The target is an IrrE N-terminal-like domain-containing protein from Pseudomonadota, possibly one domain of the full protein: MTVKRIEMALHVQQLCAENGIMVTYQSLNDRVPRYYAQPASKLICIRPTKNTGYYVSALHELGHILGNRQSPTFSTLTRELHAWIWAKKNALVWTDTAERIMRSAMDSYGWQQRQKDIWERVTS

The starting binder is an antibody Fv, numbered sequentially along each chain rather than by an antibody convention: VH: EVQLVESGGGLVQPGRSLKLSCLASGSTFGKYFMKWIRQAPGKGLEWVASINYDESLTYYADTVKGRFTISRDNARNTLYLQMTSLRSEDTALYYCAAIKLVNFIPGGDFWGPGTVVTVSS VL: EIVLTQSPTTMAASPGEKVTLNCLASSSVNSITWYQQKSGASPKLWIYGTSNLFSGVPNRFSGSGSGTSYSLAISSMEAEDVATYYCLHSFLYLRLTFGAGTKLELK

Here is the predicted structure of the unmutated complex.
Amino acid sequence: MTVKRIEMALHVQQLCAENGIMVTYQSLNDRVPRYYAQPASKLICIRPTKNTGYYVSALHELGHILGNRQSPTFSTLTRELHAWIWAKKNALVWTDTAERIMRSAMDSYGWQQRQKDIWERVTS
Amino acid sequence: EVQLVESGGGLVQPGRSLKLSCLASGSTFGKYFMKWIRQAPGKGLEWVASINYDESLTYYADTVKGRFTISRDNARNTLYLQMTSLRSEDTALYYCAAIKLVNFIPGGDFWGPGTVVTVSS
Amino acid sequence: EIVLTQSPTTMAASPGEKVTLNCLASSSVNSITWYQQKSGASPKLWIYGTSNLFSGVPNRFSGSGSGTSYSLAISSMEAEDVATYYCLHSFLYLRLTFGAGTKLELK
């Protein structure tokens, strides 16, 4: 079943609205994507949800607020892994593009076989 | 701030067709997500079909998919439900409902009084 | 497909009693919406996003829950709270799944 881009956008907006999460859109003057979450302020910064890549990146930032193991006492690697776990579990569809985006991000944080095994076990 | 009035219900035989209308007044119709929800006598609420602002998204309950068609005419402020191949299980009070989202939060929830459809031999 | 199971089917409460109505989802959802329907009337949106009271809903009502287990609570029952309460899962505000309802009566 194909998921339309408008459905992805509505899903992100419903999640934000119903959880009291404020959304800020990236400045058009910034050529490098900037995605972040401020869990204490219930705020995310994302791009407009125009494609699958922007969609799953938005879900990942929501995972920093709504997901498990997001306390500052957890390592960056743990927080990122569990934010992506939350994103996959809550995505309307998880495509090869979504998987590649997640793996590229986790590669940049230096995830090892232990984290890869957790990912496969928890999201299967 | 919107008022909804359904019409077109009645007594029909199984296998026949019926078209329900819902006229909206008091506010701009095109800003609302619209739904048909039905309630059989003495039973709970059952969602039937939904449509977004401009018909680009339509959804149907599995029990009516292929038989019912939801549509809207924003120029006439009217929502429609075309029902075909009616069955006794379709007997219910049919509500027209609208939700207005303000910054993606429900800012308005509006229901008509409903129109009765009875499918009986 | 998500199935919502409401319990109890019928509940009676005296004025002033605390009331809790339950909604169990067949798989995890992010939020539950509640509707109130009085006899002979159209349903009214009551609680959205699990815990947010819709406009005009008295503060004695609250909603809570996560995952598969959700509830609507009334801190002190009043006669005007007599109604049937439906939980629902609202996917994209356009796809809805209703529970069967809990009828709340005055004891």
């Amino acid at each position: 079943m194909t998921v339309k881009r408008i459905e992805m956008a509505l899903h992100v907006q419903q999640l934000c609205a119903e959880n009291g999460i404020m959304v800020t859109y990236q400045s058009l003057n910034d050529r490098v994507p900037r995605y972040y979450a401020q869990p204490a302020s219930k705020l995310i910064c994302i791009r407009p949800t125009k494609n699958t890549g922007y969609y799953v990146s938005a879900l990942h930032e929501l995972g920093h607020i709504l997901g498990n193991r997001q306390s500052p006492t957890f390592s960056t690697l743990t927080r990122e892994l569990h934010a992506w776990i939350w994103a996959k579990k809550n995505a309307l569809v998880w495509t090869d593009t979504a998987e590649r985006i997640m793996r590229s991000a986790m590669d940049s944080y230096g995830w090892q076989q232990r984290q890869k095994d957790i990912w496969e076990r928890v999201t299967s | 701030e919107v008022q909804l009035v359904e019409s077109g219900g009645g007594l029909v035989q199984p296998g026949r067709s019926l078209k329900l209308s819902c006229l909206a007044s008091g506010s701009t119709f095109g800003k609302y997500f619209m739904k048909w929800i039905r309630q059989a006598p003495g039973k709970g609420l059952e969602w039937v079909a939904s449509i977004n602002y401009d018909e680009s998204l339509t959804y149907y309950a599995d029990t009516v998919k292929g038989r019912f068609t939801i549509s809207r005419d924003n120029a006439r402020n009217t929502l429609y439900l075309q029902m075909t191949s009616l069955r006794s299980e379709d007997t219910a009070l049919y509500y027209c409902a609208a939700i207005k989202l303000v910054n993606f939060i429900p800012g308005g929830d509006f229901w008509g009084p409903g129109t009765v459809v009875t499918v009986s031999s | 497909e998500i199935v919502l199971t409401q319990s109890p089917t019928t509940m009676a409460a005296s004025p002033g009693e605390k009331v809790t109505l339950n909604c169990l989802a067949s798989s995890s959802v992010n939020s539950i919406t509640w509707y109130q329907q009085k006899s002979g009337a159209s349903p009214k949106l009551w609680i959205y996003g699990t815990s947010n009271l819709f406009s005009g809903v008295p503060n004695r009502f609250s909603g809570s829950g996560s995952g598969t287990s959700y509830s609507l609570a009334i801190s002190s029952m009043e006669a005007e709270d007599v109604a049937t309460y439906y939980c629902l899962h609202s996917f994209l505000y356009l796809r809805l799944t209703f529970g069967a309802g809990t009828k709340l009566e005055l004891k």

The site is mostly helical. Target I6, E7, L10, H11, Q13, Q14, L15, A17, E18 and N19 form a stretch that mixes hydrophobic and polar side chains, joined by helical L66, W86 and N90 and loop residues K4 and L92. All the structures and binding effects described here are computed, and none has been measured at the bench.

At the start, heavy-chain S56, L57 and Y59 in CDR-H2 cover target K4, I6 and E7, while heavy-chain F33, F104 and I105 rest on L10, Q13 and A17, respectively. Light-chain CDR-L1 reaches target L15, E18 and N90, and CDR-L3 meets target E7, L10, H11, Q14 and L92.

The first candidate pairs heavy-chain S56→R with light-chain L94→I and is predicted to weaken binding. S56 hydrogen-bonds through its backbone to target K4, while L94 has no steady contact. The mutant cannot be placed on the target with confidence. An arginine near a lysine could be repelled, but either mutation may be responsible.

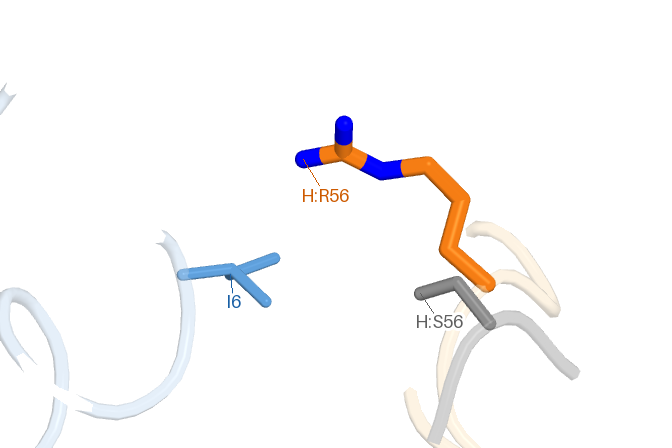
Heavy-chain S56→R near target I6, with the old side chain gray, the new one orange and target residues blue. Each close-up shows one of several predicted models, with close polar atoms joined by dashes; only those that persist from model to model count as bonds in the text.

Heavy-chain F33→I with heavy-chain F104→K is predicted to impair binding. The two rings lie against target L10 and Q13, and without them no reliable pose emerges. Lost aromatic surface is a plausible cause, though the pair cannot say which ring matters.

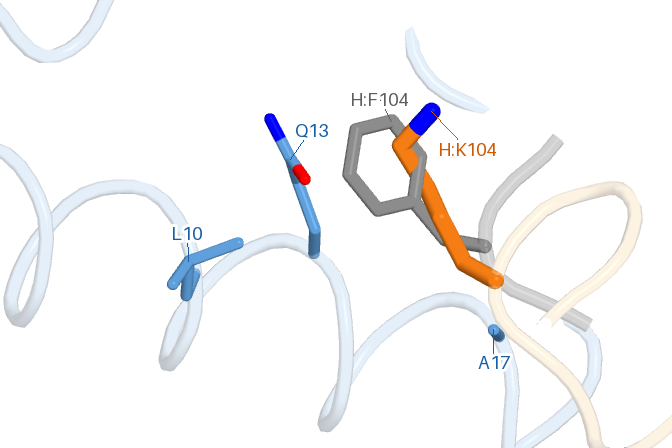
Heavy-chain F104→K with target L10, Q13 and A17.

Heavy-chain N52→F and light-chain S31→Y together are predicted to strengthen binding greatly. N52 only grazes target I6, whereas F52 packs against both I6 and L10, a natural match of hydrophobic surfaces. Y31 trades the serine's hydrogen bond to target E18 for one to Q14 and lays its ring against both residues. The backbone of light-chain G49 now bonds to E18. Each mutation buries more surface, so the credit cannot be divided, and both enter the working design.

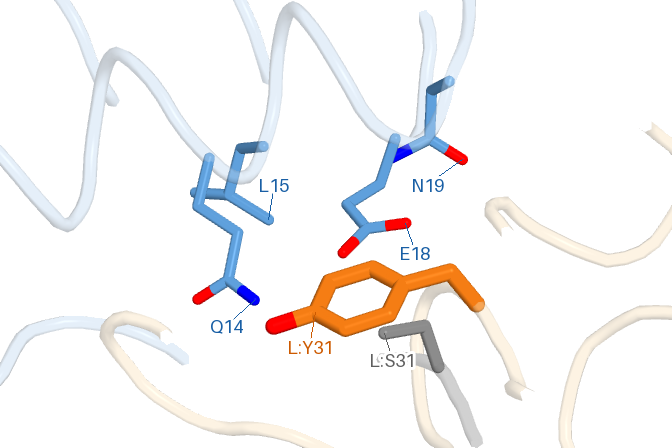
Light-chain S31→Y with target Q14, L15, E18 and N19.

With light-chain Y31→E, the prediction is much weaker binding. The tyrosine's contacts with target Q14 and E18 give way to an uncertain pose. Glutamate probably suffers twice, by removing the ring and by bringing a negative charge close to E18.

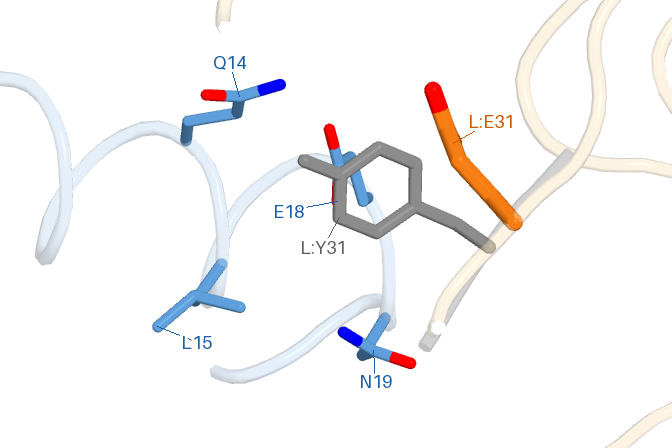
Light-chain Y31→E with target Q14, L15, E18 and N19.

Light-chain Y31→W leaves predicted binding about the same. Tryptophan gives up the hydrogen bond to target Q14 but covers Q14, L15 and E18, while light-chain F91 loses touch with target L92. Broader packing seems able to stand in for the hydroxyl. The working design keeps Y31.

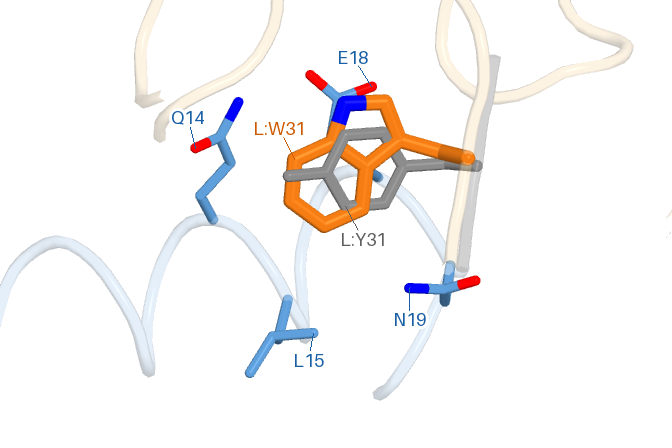
Light-chain Y31→W with target Q14, L15, E18 and N19.

Combining heavy-chain L57→F with light-chain Y93→R is predicted to impair binding severely. L57 fits against target K4, I6 and E7, and Y93 now lies on L10 and Q14, with a backbone hydrogen bond to Q14. The candidate has no dependable pose. The phenylalanine may crowd its site, or the arginine may sit poorly beside L10.

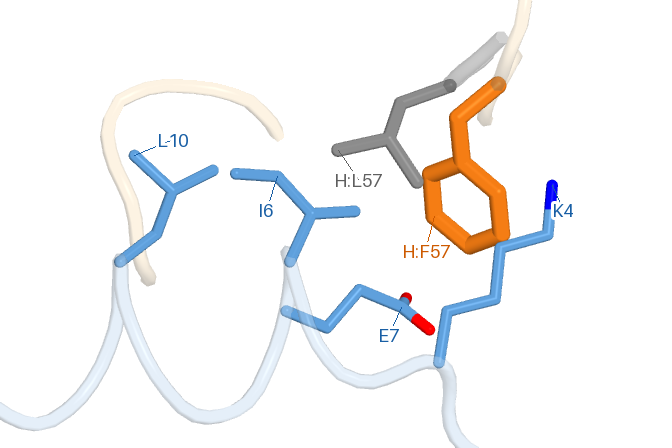
Heavy-chain L57→F laid onto the earlier design's pose, with target K4, I6, E7 and L10.

Light-chain Y31→I plus light-chain Y93→F is predicted to weaken binding sharply. I31 touches only target E18, and F93 only Q14, so both positions lose their hydrogen bonds to Q14. Light-chain N30 also lets go of target L15 and N90, and heavy-chain L57 of K4. The lost bond at position 93 comes from the backbone, so these scattered losses suggest a shift in how the binder sits, beyond the removal of two hydroxyls.

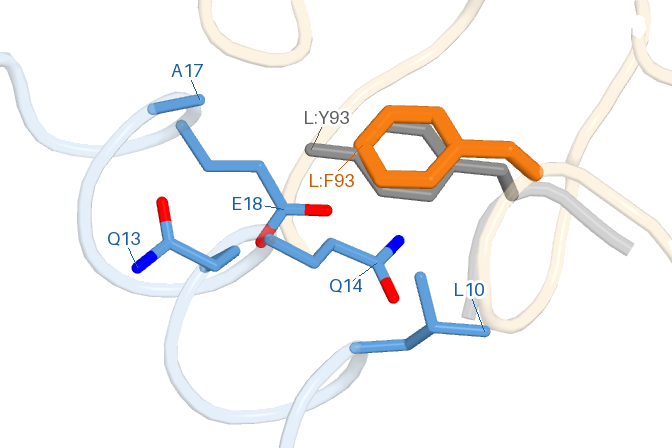
Light-chain Y93→F with target L10, Q13, Q14, A17 and E18.

Light-chain I32→M is predicted to improve binding and joins the working design. Neither residue makes steady contact with the target, and light-chain F91 loses its contact with target L92, so the contacts do not explain the gain. Methionine might alter how CDR-L1 is supported.

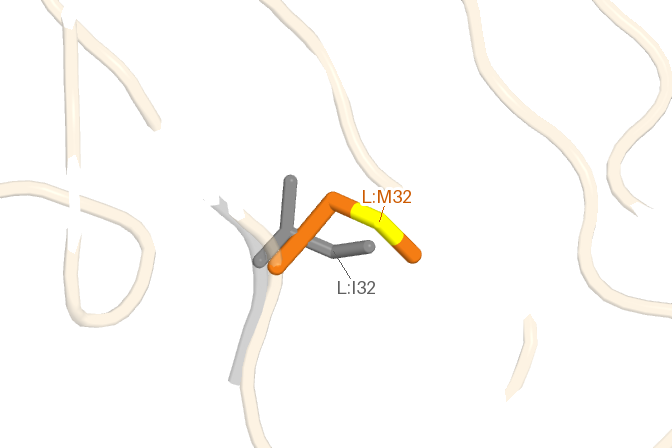
Light-chain I32→M, with no target residue close enough to draw.

For heavy-chain F104→K with light-chain Y31→I, predicted binding is essentially unchanged, and neither is kept. F104 now packs on target L10 and Q13, and lysine retains Q13, presumably through its long aliphatic stem. I31 loses the hydrogen bond to target Q14 but packs on Q14, L15 and E18, while light-chain Y93 gains packing and a hydrogen bond with E18. This casts suspicion on the earlier partners of these mutations, heavy-chain F33→I and light-chain Y93→F, although the surrounding sequence has since changed.

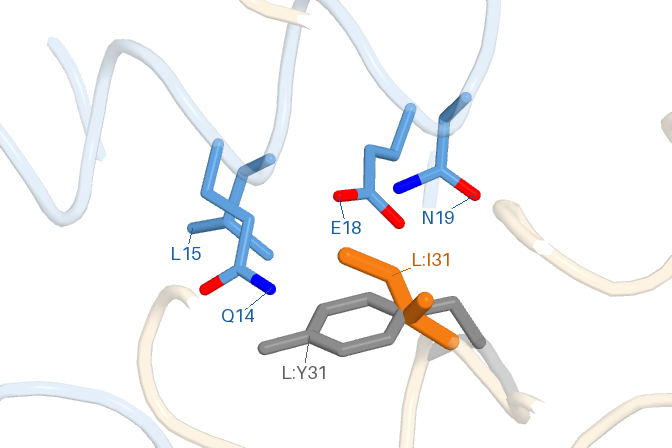
Light-chain Y31→I with target Q14, L15, E18 and N19.

Heavy-chain Y59→R is predicted to weaken binding. The tyrosine's hydrogen bond to target E7 becomes a salt bridge, which looks attractive in isolation. However, heavy-chain L57 leaves target K4, and light-chain F91 leaves E7 and L10 for target L92, as light-chain L92 moves onto E7 and H11. An exposed salt bridge may not repay the cost of shedding water and losing a rigid ring.

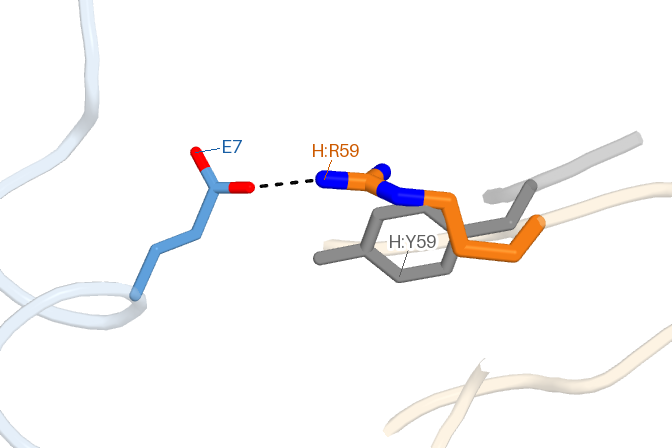
Heavy-chain Y59→R with target E7.

Stronger binding is predicted for light-chain F91→L, which is carried forward. In the working design, F91 lies against target E7, L10 and H11, whereas the smaller leucine meets target L92. Light-chain L92 takes over E7 and H11, and light-chain S90 gains a hydrogen bond to Q14. In exchange, light-chain L92 stops packing on Q14 and heavy-chain L57 on K4. Less bulk may let CDR-L3 settle more comfortably. Some of these shifts also accompany heavy-chain Y59→R, so they are unlikely to be the whole explanation.

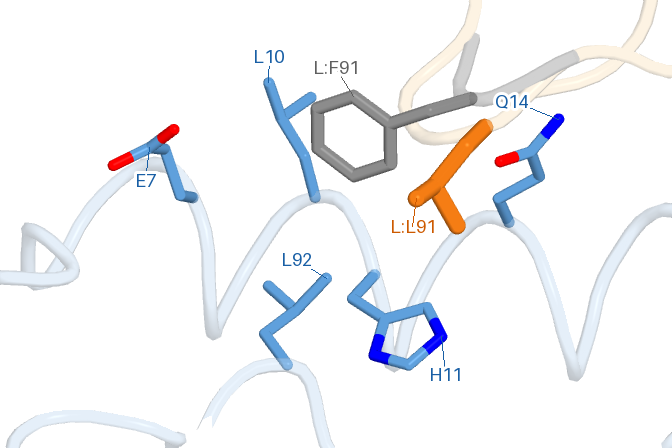
Light-chain F91→L with target E7, L10, H11, Q14 and L92.

Restoring the starting residues with heavy-chain F52→N and light-chain Y31→S is predicted to impair binding heavily. N52 again only brushes target I6, and S31 offers a hydrogen bond to E18 in place of the ring's contacts. The hydrogen bonds from light-chain G49 to E18 and light-chain S90 to Q14 disappear too. The pair evidently still matters after the intervening mutations.

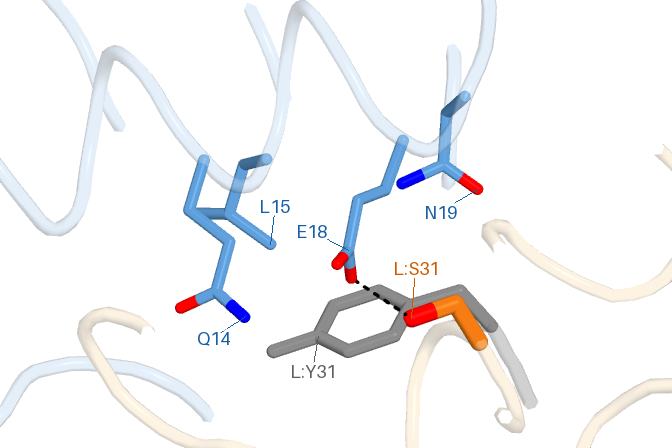
Light-chain Y31→S with target Q14, L15, E18 and N19.

Heavy-chain F52→I makes little difference to predicted binding, and F52 stays. Isoleucine only skims target I6 and L10, where the ring packs against them. Close aromatic packing here therefore seems dispensable, hinting that hydrophobic character is enough or that light-chain Y31 supplies more of the pair's benefit.

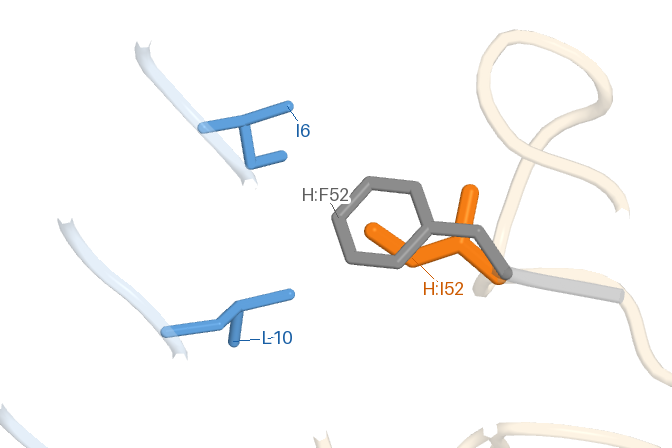
Heavy-chain F52→I with target I6 and L10.

Light-chain Y31→S with light-chain Y93→S is predicted to weaken binding by a wide margin. S31 bonds to target E18 but abandons Q14, and S93 scarcely reaches Q14. Light-chain G49 and S90 again lose their hydrogen bonds. Two serines probably leave too little surface around Q14, though their separate costs are unknown.

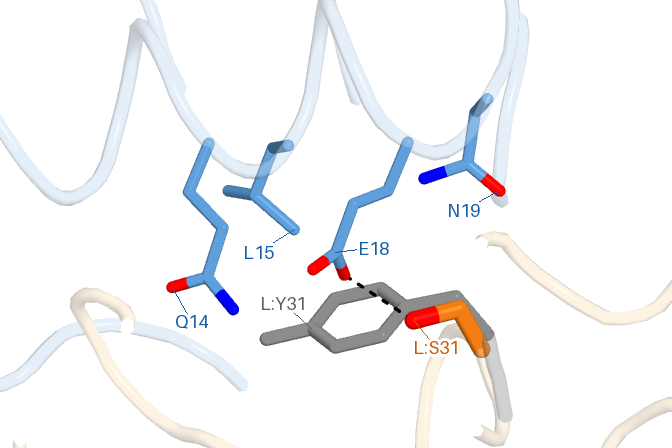
Light-chain Y31→S with target Q14, L15, E18 and N19.

The best design overall carries heavy-chain N52→F and light-chain S31→Y, I32→M and F91→L. It has a confidently modelled interface and is predicted to bind far more strongly than the start: VH: EVQLVESGGGLVQPGRSLKLSCLASGSTFGKYFMKWIRQAPGKGLEWVASIFYDESLTYYADTVKGRFTISRDNARNTLYLQMTSLRSEDTALYYCAAIKLVNFIPGGDFWGPGTVVTVSS VL: EIVLTQSPTTMAASPGEKVTLNCLASSSVNYMTWYQQKSGASPKLWIYGTSNLFSGVPNRFSGSGSGTSYSLAISSMEAEDVATYYCLHSLLYLRLTFGAGTKLELK

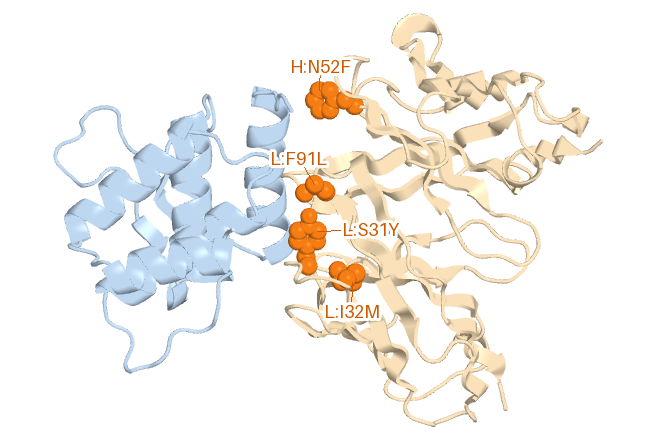
The final complex, with the target pale blue, the binder pale orange and side chains that differ from the start as orange spheres.

For this target, the predictions favor broad packing around Q14 and E18, supported by hydrogen bonds. Light-chain position 31 suits a large, uncharged side chain: tyrosine or tryptophan, with isoleucine tolerated in one combination. Light-chain Y93 is best retained, since every candidate replacing it fares much worse, though always alongside another mutation. Leucine is preferred to phenylalanine at light-chain 91, and methionine to isoleucine at light-chain 32.

Target I6 and L10 appear to suit a hydrophobic residue, phenylalanine or isoleucine, at heavy-chain 52, with heavy-chain L57 and light-chain L92 nearby. Target E7 is met by a hydrogen bond from heavy-chain Y59 and a salt bridge from light-chain R95. At the edges, heavy-chain S56, F104 and I105 contact target K4, Q13 and A17, and light-chain N30 bonds to W86 and N90. The predictions argue against glutamate at light-chain 31, arginine at heavy-chain 59, and shrinking both tyrosines around target Q14 to serine.